User: The target is a crustacean hexosyltransferase, possibly just one domain.

Target sequence: MEVRVLCWVMTQPKNHESKARHIKATWGRRCNILLFMSSVNDSSLPAIALPVGEGREHLWEKTREAFRYIYQRHFQDADWFFKADDDT

Starting antibody Fv, numbered sequentially along each chain: VH: QVQLQQSGPGLVKPSQTLSLTCGISGDSINKIHTEWNWLRQSPSRGLEWLGRTLYFGGFDNDYAVSMKSRITINPDTSRNQFSLQLNSVTPEDTAVYYCARVAASKRRGRRYRAVVWGRGTLVTVSS VL: QSVLTQPPSASGTPGQRVTISCSGSSSNIGTYYVNWYQQVPGKPPKLLIYYNNNRPSGVSDRFSGSKSGTSASLAISGLQSEDEADYYCEAKDASNLDEVFGGGTKLTVL

Modelled complex:
Amino acid sequence: MEVRVLCWVMTQPKNHESKARHIKATWGRRCNILLFMSSVNDSSLPAIALPVGEGREHLWEKTREAFRYIYQRHFQDADWFFKADDDT
Amino acid sequence: QVQLQQSGPGLVKPSQTLSLTCGISGDSINKIHTEWNWLRQSPSRGLEWLGRTLYFGGFDNDYAVSMKSRITINPDTSRNQFSLQLNSVTPEDTAVYYCARVAASKRRGRRYRAVVWGRGTLVTVSS
Amino acid sequence: QSVLTQPPSASGTPGQRVTISCSGSSSNIGTYYVNWYQQVPGKPPKLLIYYNNNRPSGVSDRFSGSKSGTSASLAISGLQSEDEADYYCEAKDASNLDEVFGGGTKLTVL
């Protein structure tokens, strides 16, 4: 039985083309499922638009909404869940 | 035992809004790890997923990419039901429409998936 | 056109083993679990196999599922007349997170 890993990466729109793309091209390849948590959708990553603003003052709220998104929609898609920031 | 009861008109004119309701018995619509889905089935397109509503501290909706511009799914906790609205219908929207409950559960370390379907409602889009 | 590809029909005689294929891509079957549904004419679909190879309570162990690469397979051993039905595969697609289905396979028991 294969152990499946879902990686969810906190990012923001200004980092989609730089940091998020880099993660996808490098260590993100080790993830069975790779999802980026953002405020703007981007199907090519994919990036998920969460209902929160960007900026450090929204970081806790964004983390909570990302967890809520993953917990409700993806908890049965993988065995292990790995959270990362886009500067890891 | 969870059961789904579908209702709504079977004939809709082109350009109008298709509207269906799915009543829930034996479960609450505001339950986590439970997805409340709409699907449809036609000879030309087969089985298609249209969207879902989900509860976790509030309701979120996911819609099929092809349907996003025309579809709304509305949960109603007071009536324990959820509805489908599909705007601007054409004859291509003629299908049997299904609601479905998809639930995950965990028992002794194992994950289980349960799916309950409504009986289906034939909706014909015609003048 | 369905996103996942299944043969439109399959057949066998009582007692035989039959397989039904489901072909997809790296964005769906290659990434996500495959589920299978059985549909008897005039009734809604019924969950037959979930998470590639698990059976719900009440589903005979004559039904089994498997997945390799971007393809999945449903196997029915000891074929019986009541297995005559339509069979559908389903998975999530990573590109848009939609649920996607195969076109269905009509199984005839000769």

Advisor: The structures and effects discussed here are a structural model's predictions, plausible but unmeasured.

User: Is heavy E35Q a neutral substitution for binding?

Advisor: Yes, it is predicted to be neutral. In CDR-H1, heavy Glu35 only grazes target Gln76, while glutamine hydrogen-bonds to the backbone of target Gln72. Heavy Ala104 loses contact with target Phe75, perhaps offsetting the gain. The starting design remains the running best.

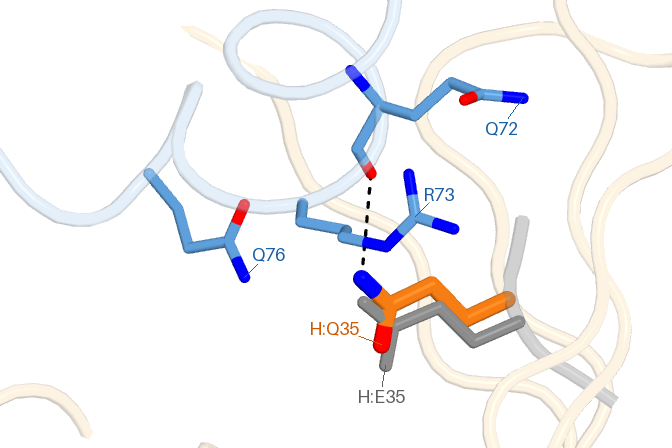
Heavy E35Q, with the old side chain gray, the new one orange, and target Gln72, Arg73 and Gln76 blue. Throughout, dashed lines are the polar contacts of just the one model drawn; the text counts only contacts that most of the models share.

User: Does the light T31A mutant bind more tightly or more loosely than the running best?

Advisor: More loosely, by prediction, so it is dropped. Both residues at this CDR-L1 position hydrogen-bond to target Arg4 through their backbone. The cost may be indirect: among other shifts, light Lys92 loses its salt bridge to target Asp77, and light Tyr51 stops resting against target Gln76.

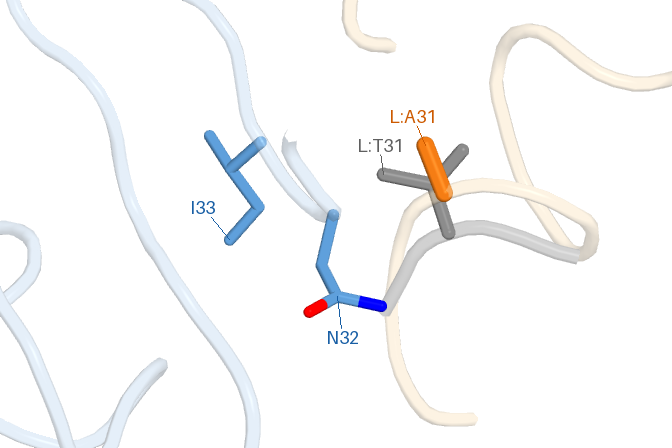
Light T31A beside target Asn32 and Ile33.

User: State how light Y32P alters the interaction.

Advisor: The predicted interaction is diminished, so tyrosine stays. In CDR-L1, light Tyr32 lies against target Ile33 and Asp77. Proline contacts target Asn32, Ile33 and Arg4 but gives up Asp77, and light Thr31 loses its hydrogen bond. A small ring that constrains the backbone probably cannot span the same surface as an aromatic one.

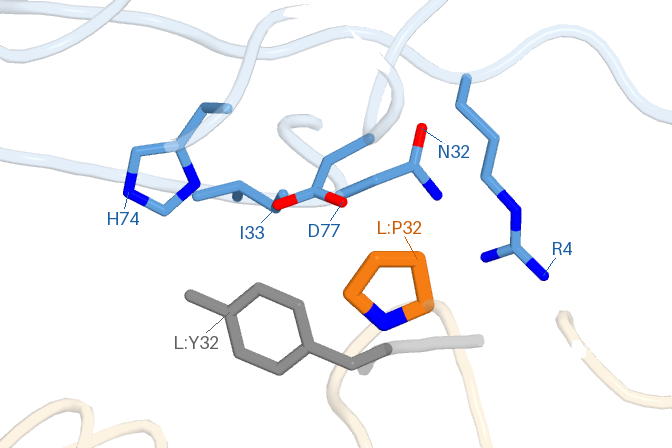
Light Y32P with target Arg4, Asn32, Ile33, His74 and Asp77.

User: Claim: the heavy Y55N mutant binds better than the running best. Agree or disagree?

Advisor: Disagree; it is predicted to bind worse and is discarded. The backbone of heavy Tyr55, in CDR-H2, hydrogen-bonds to target Gln72, whereas asparagine makes no lasting contact. The antibody shifts, and neighboring heavy Leu54 and Phe56 lose contacts with the target helix, suggesting that tyrosine helps position the loop.

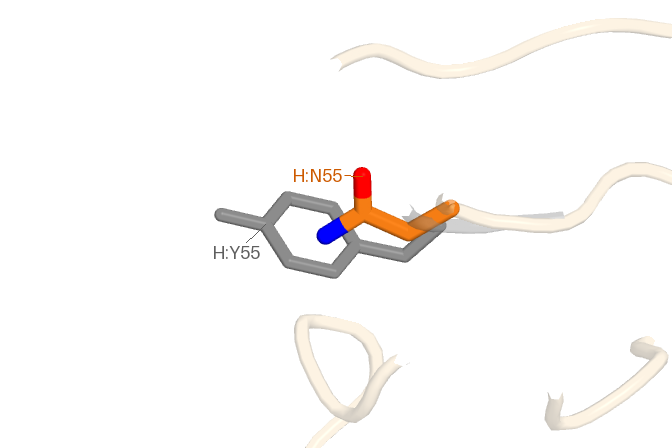
Heavy Y55N, with the old binder overlaid on the new pose and no target residue near enough to draw.

User: Is light Y33S neutral as far as binding goes?

Advisor: Yes, it is computed to be neutral, and the running best stands. Light Tyr33 in CDR-L1 leans on target Arg4 and Asp77, while serine scarcely reaches Arg4. That ring's packing appears dispensable here.

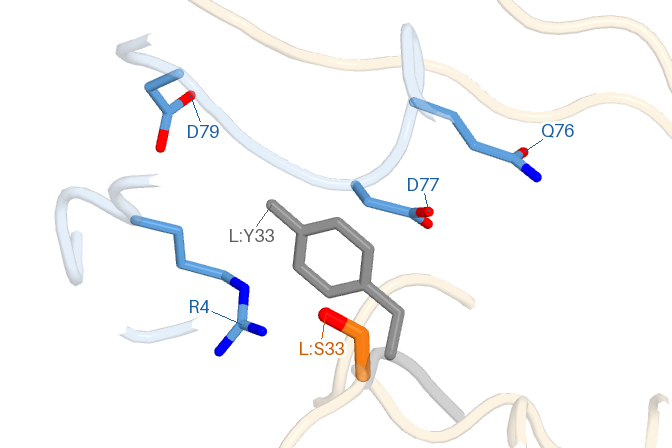
Light Y33S near target Arg4, Gln76, Asp77 and Asp79.

User: Does combining heavy F56W, G58Q and R111Y with light T31W tighten or loosen binding?

Advisor: Predicted binding is far looser, so none is kept. In CDR-H2, heavy Trp56 adds contact with target Phe67 but loses the backbone hydrogen bond to Arg68, and heavy Gln58 hardly engages. Heavy Tyr111 in CDR-H3 gains hydrogen bonds to target Ala78 and Asp79. Light Trp31 trades the bond to target Arg4 for packing on Ile33 and Leu35. The added bulk may disturb the fit, but no single substitution can be blamed.

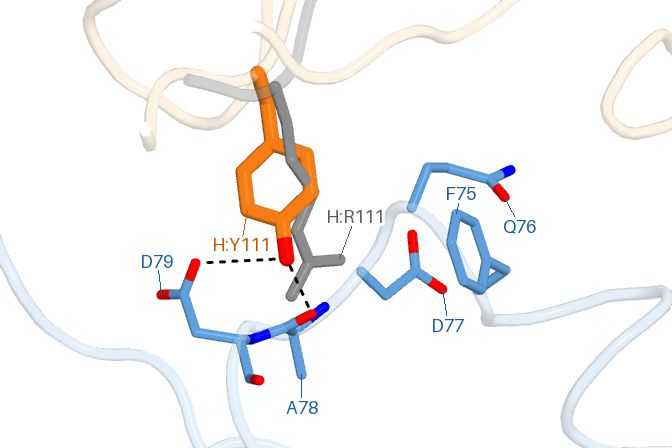
Heavy R111Y with target Phe75 through Asp79, the old binder overlaid on the new pose.

User: How does heavy G58R alter the interaction?

Advisor: The modelled interaction is enhanced, and this mutant becomes the running best. Heavy Gly58 in CDR-H2 merely brushes target Arg68. Arginine lies along that residue and forms a salt bridge with target Glu65, gains that apparently outweigh having two positive charges close together. Light Leu97 also picks up target Leu35.

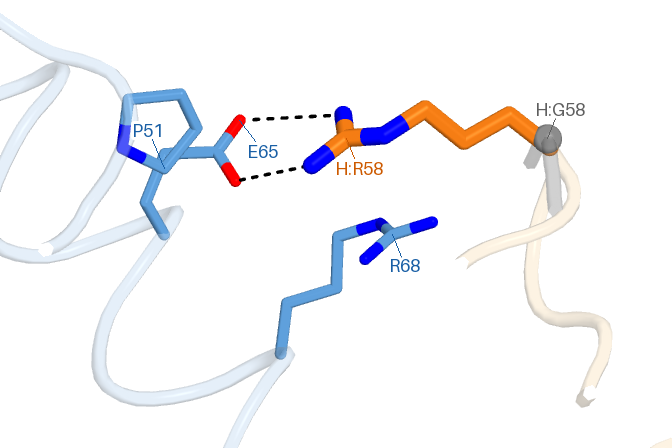
Heavy G58R with target Pro51, Glu65 and Arg68.

User: Claim: heavy R58S improves on the running best. Agree or disagree?

Advisor: Disagree; predicted binding is worse, so heavy Arg58 stays. Serine loses both the salt bridge to target Glu65 and the packing against Arg68. With no other contacts changing, this supports the idea that arginine's reach and charge matter.

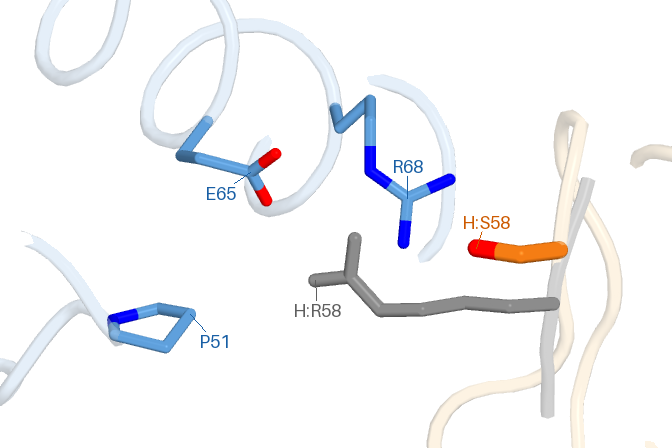
Heavy R58S with target Pro51, Glu65 and Arg68.

User: Are heavy Y55L, F56W, D60S and A104Y neutral together?

Advisor: No, they are predicted to be highly detrimental, and all are dropped. In CDR-H2, heavy Leu55 and Trp56 keep much the same contacts as their predecessors, but heavy Ser60 replaces a salt bridge to target Arg68 with a hydrogen bond to Gln72. Heavy Tyr104 in CDR-H3 adds a bond to the backbone of target Gln72. Losing the negative charge is a plausible cause, though it is not isolated.

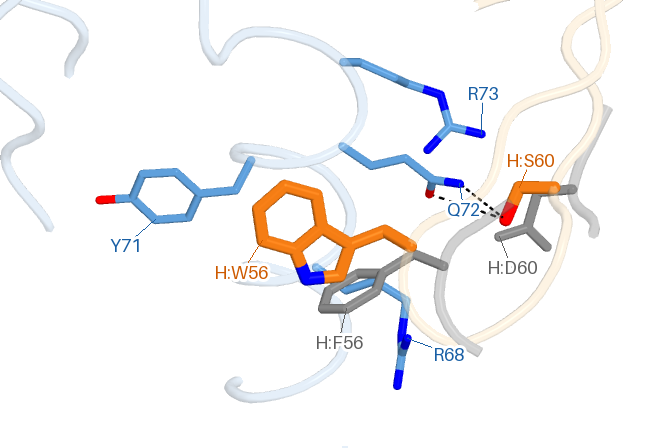
Heavy F56W and D60S with target Arg68, Tyr71, Gln72 and Arg73.

User: Does light W32, from the substitution Y32W, make binding tighter or looser?

Advisor: Neither; the mutant is expected to bind about as well, leaving the running best unchanged. Tryptophan covers target Ile33, His74 and Asp77 as tyrosine now does, so either aromatic seems to fit. Contacts gained elsewhere may balance light Lys92 losing its bonds to target Arg73 and Asp77.

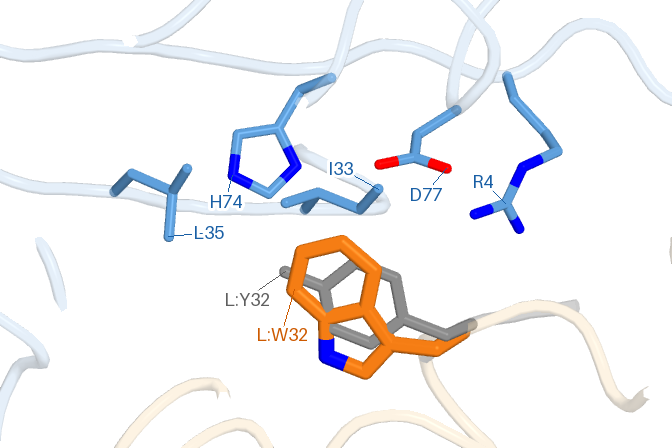
Light Y32W among target Arg4, Ile33, Leu35, His74 and Asp77.

User: State what heavy H33Y does to the interaction.

Advisor: The computed interaction is weakened, so histidine stays. At this CDR-H1 position, both rings hydrogen-bond to target Tyr71 and sit against it and Phe75. The contacts do not explain the loss.

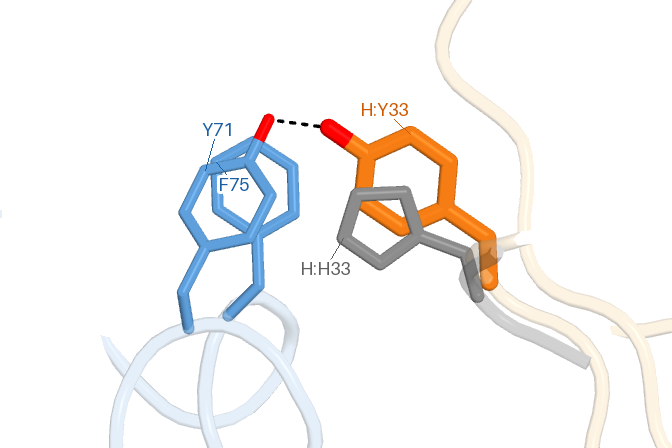
Heavy H33Y beside target Tyr71 and Phe75.

User: Claim: heavy E35F, G57E and Y112F with light Y32W make a better binder. Agree or disagree?

Advisor: Agree, predicted binding is better, and all four join the running best. Heavy Phe35 rests against target Arg73, where glutamate made little contact with the helix. Heavy Glu57 in CDR-H2 forms a salt bridge to target Arg64 that glycine cannot offer. Heavy Phe112 in CDR-H3 gives up a faint contact with target Gln76, and light Trp32 preserves the earlier packing. Since light Y32W alone is neutral, the heavy substitutions probably contribute, but their shares are unknown.

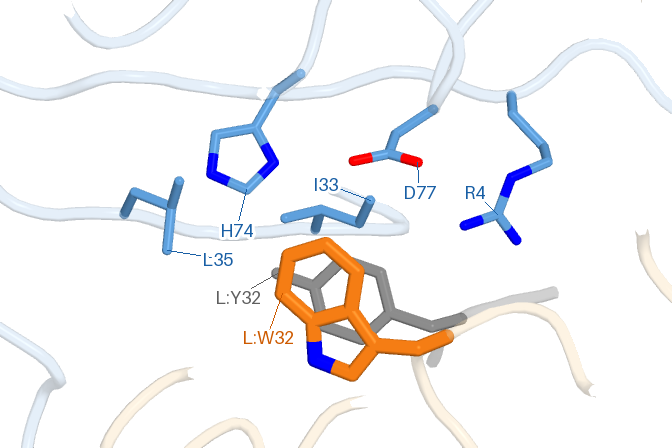
Light Y32W with target Arg4, Ile33, Leu35, His74 and Asp77.

User: Is the mutant with heavy F35I, F56E and D60E plus light Y33H neutral?

Advisor: No, it is predicted to bind far worse and is set aside. Heavy Ile35 loses target Arg73, and heavy Glu56 no longer packs against target Arg68. Heavy Glu60 keeps the salt bridge to target Arg68 but not to Arg73, while light His33 lets go of target Arg4. Poorer coverage of these arginines may explain the drop, though the effects cannot be separated.

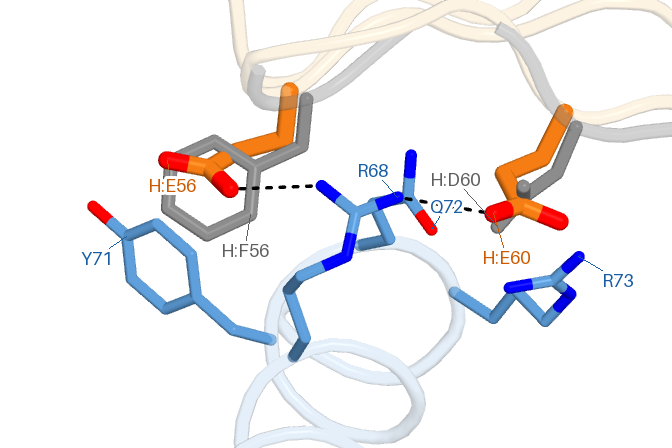
Heavy F56E and D60E with target Arg68, Tyr71, Gln72 and Arg73.

User: Does the light Y51L mutant hold the target more tightly or more loosely?

Advisor: Neither; modelled binding is about equal, and tyrosine is retained. Light Tyr51 in CDR-L2 presses on target Gln76, which leucine hardly reaches. CDR-H3 gains backbone hydrogen bonds to target Gln76 while losing contacts with Ala78, a rearrangement that may compensate.

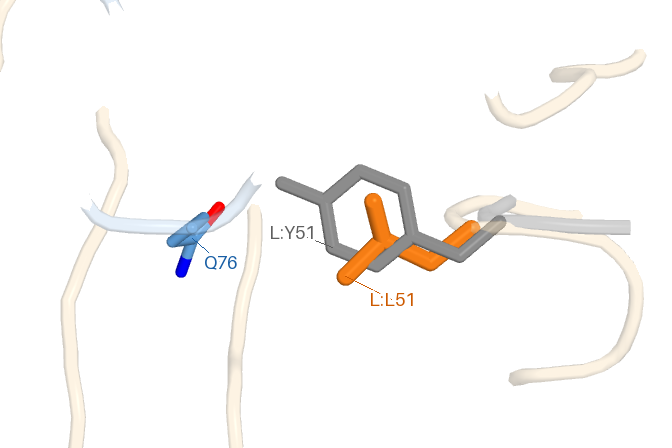
Light Y51L beside target Gln76.

User: State how heavy G109F affects the interaction.

Advisor: It leaves the predicted interaction essentially unaltered and is not carried forward. Heavy Gly109 in CDR-H3 has no stable target contact, and phenylalanine only skims target Met1, so the ring probably has little surface to bury.

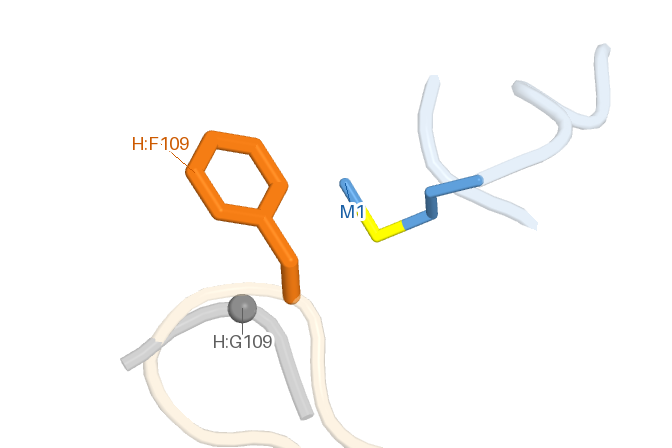
Heavy G109F near target Met1.

User: Claim: the light A94S mutant is a better binder than the running best. Agree or disagree?

Advisor: Agree, it is predicted to bind better and becomes the running best. Light Ala94 in CDR-L3 only brushes target Pro46, while serine settles against it, although light Ser95 loses target Ser43. No new hydrogen bond appears, so a closer fit may be the reason.

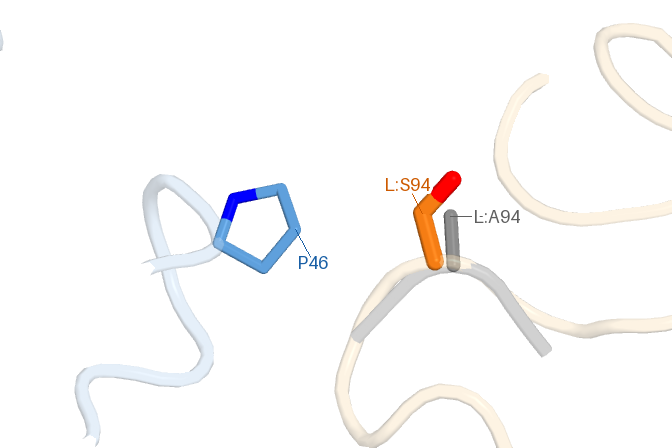
Light A94S beside target Pro46.

User: Which design is best overall, and what does this target want from a binder?

Advisor: The best carries heavy E35F, G57E, G58R and Y112F with light Y32W and A94S. It is predicted to bind far better than the starting design, with a confidently modelled interface.

Its sequence: VH: QVQLQQSGPGLVKPSQTLSLTCGISGDSINKIHTFWNWLRQSPSRGLEWLGRTLYFERFDNDYAVSMKSRITINPDTSRNQFSLQLNSVTPEDTAVYYCARVAASKRRGRRFRAVVWGRGTLVTVSS VL: QSVLTQPPSASGTPGQRVTISCSGSSSNIGTWYVNWYQQVPGKPPKLLIYYNNNRPSGVSDRFSGSKSGTSASLAISGLQSEDEADYYCEAKDSSNLDEVFGGGTKLTVL

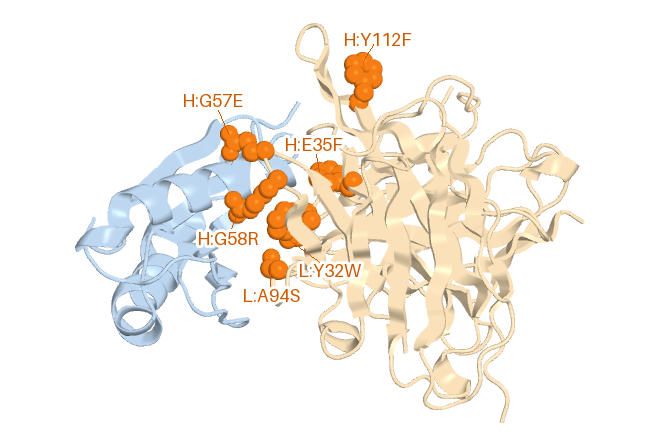
The final complex, with the target pale blue, the binder pale orange and side chains that differ from the start as orange spheres.

The predictions favor a CDR-H2 that complements the charges along the target helix: heavy Glu57 for target Arg64, heavy Arg58 for target Glu65, and heavy Asp60 for target Arg68 and Arg73, joined by heavy Asp62 in the framework. Of these, only heavy Arg58 is supported by single substitutions. They also favor rings against that helix, with histidine at heavy 33 and phenylalanine at heavy 35 and 56. In the light chain, they favor threonine at 31, tyrosine or tryptophan at 32 over target Ile33, and serine at 94 against target Pro46. Light 33, light 51 and heavy 109 each tolerate the single substitution tried.

The predictions disfavor proline at light 32, alanine at light 31, tyrosine at heavy 33, asparagine at heavy 55 and serine at heavy 58. Every mutant replacing heavy Phe56 or Asp60 fares far worse, always alongside other substitutions, so the predictions tentatively favor leaving both in place.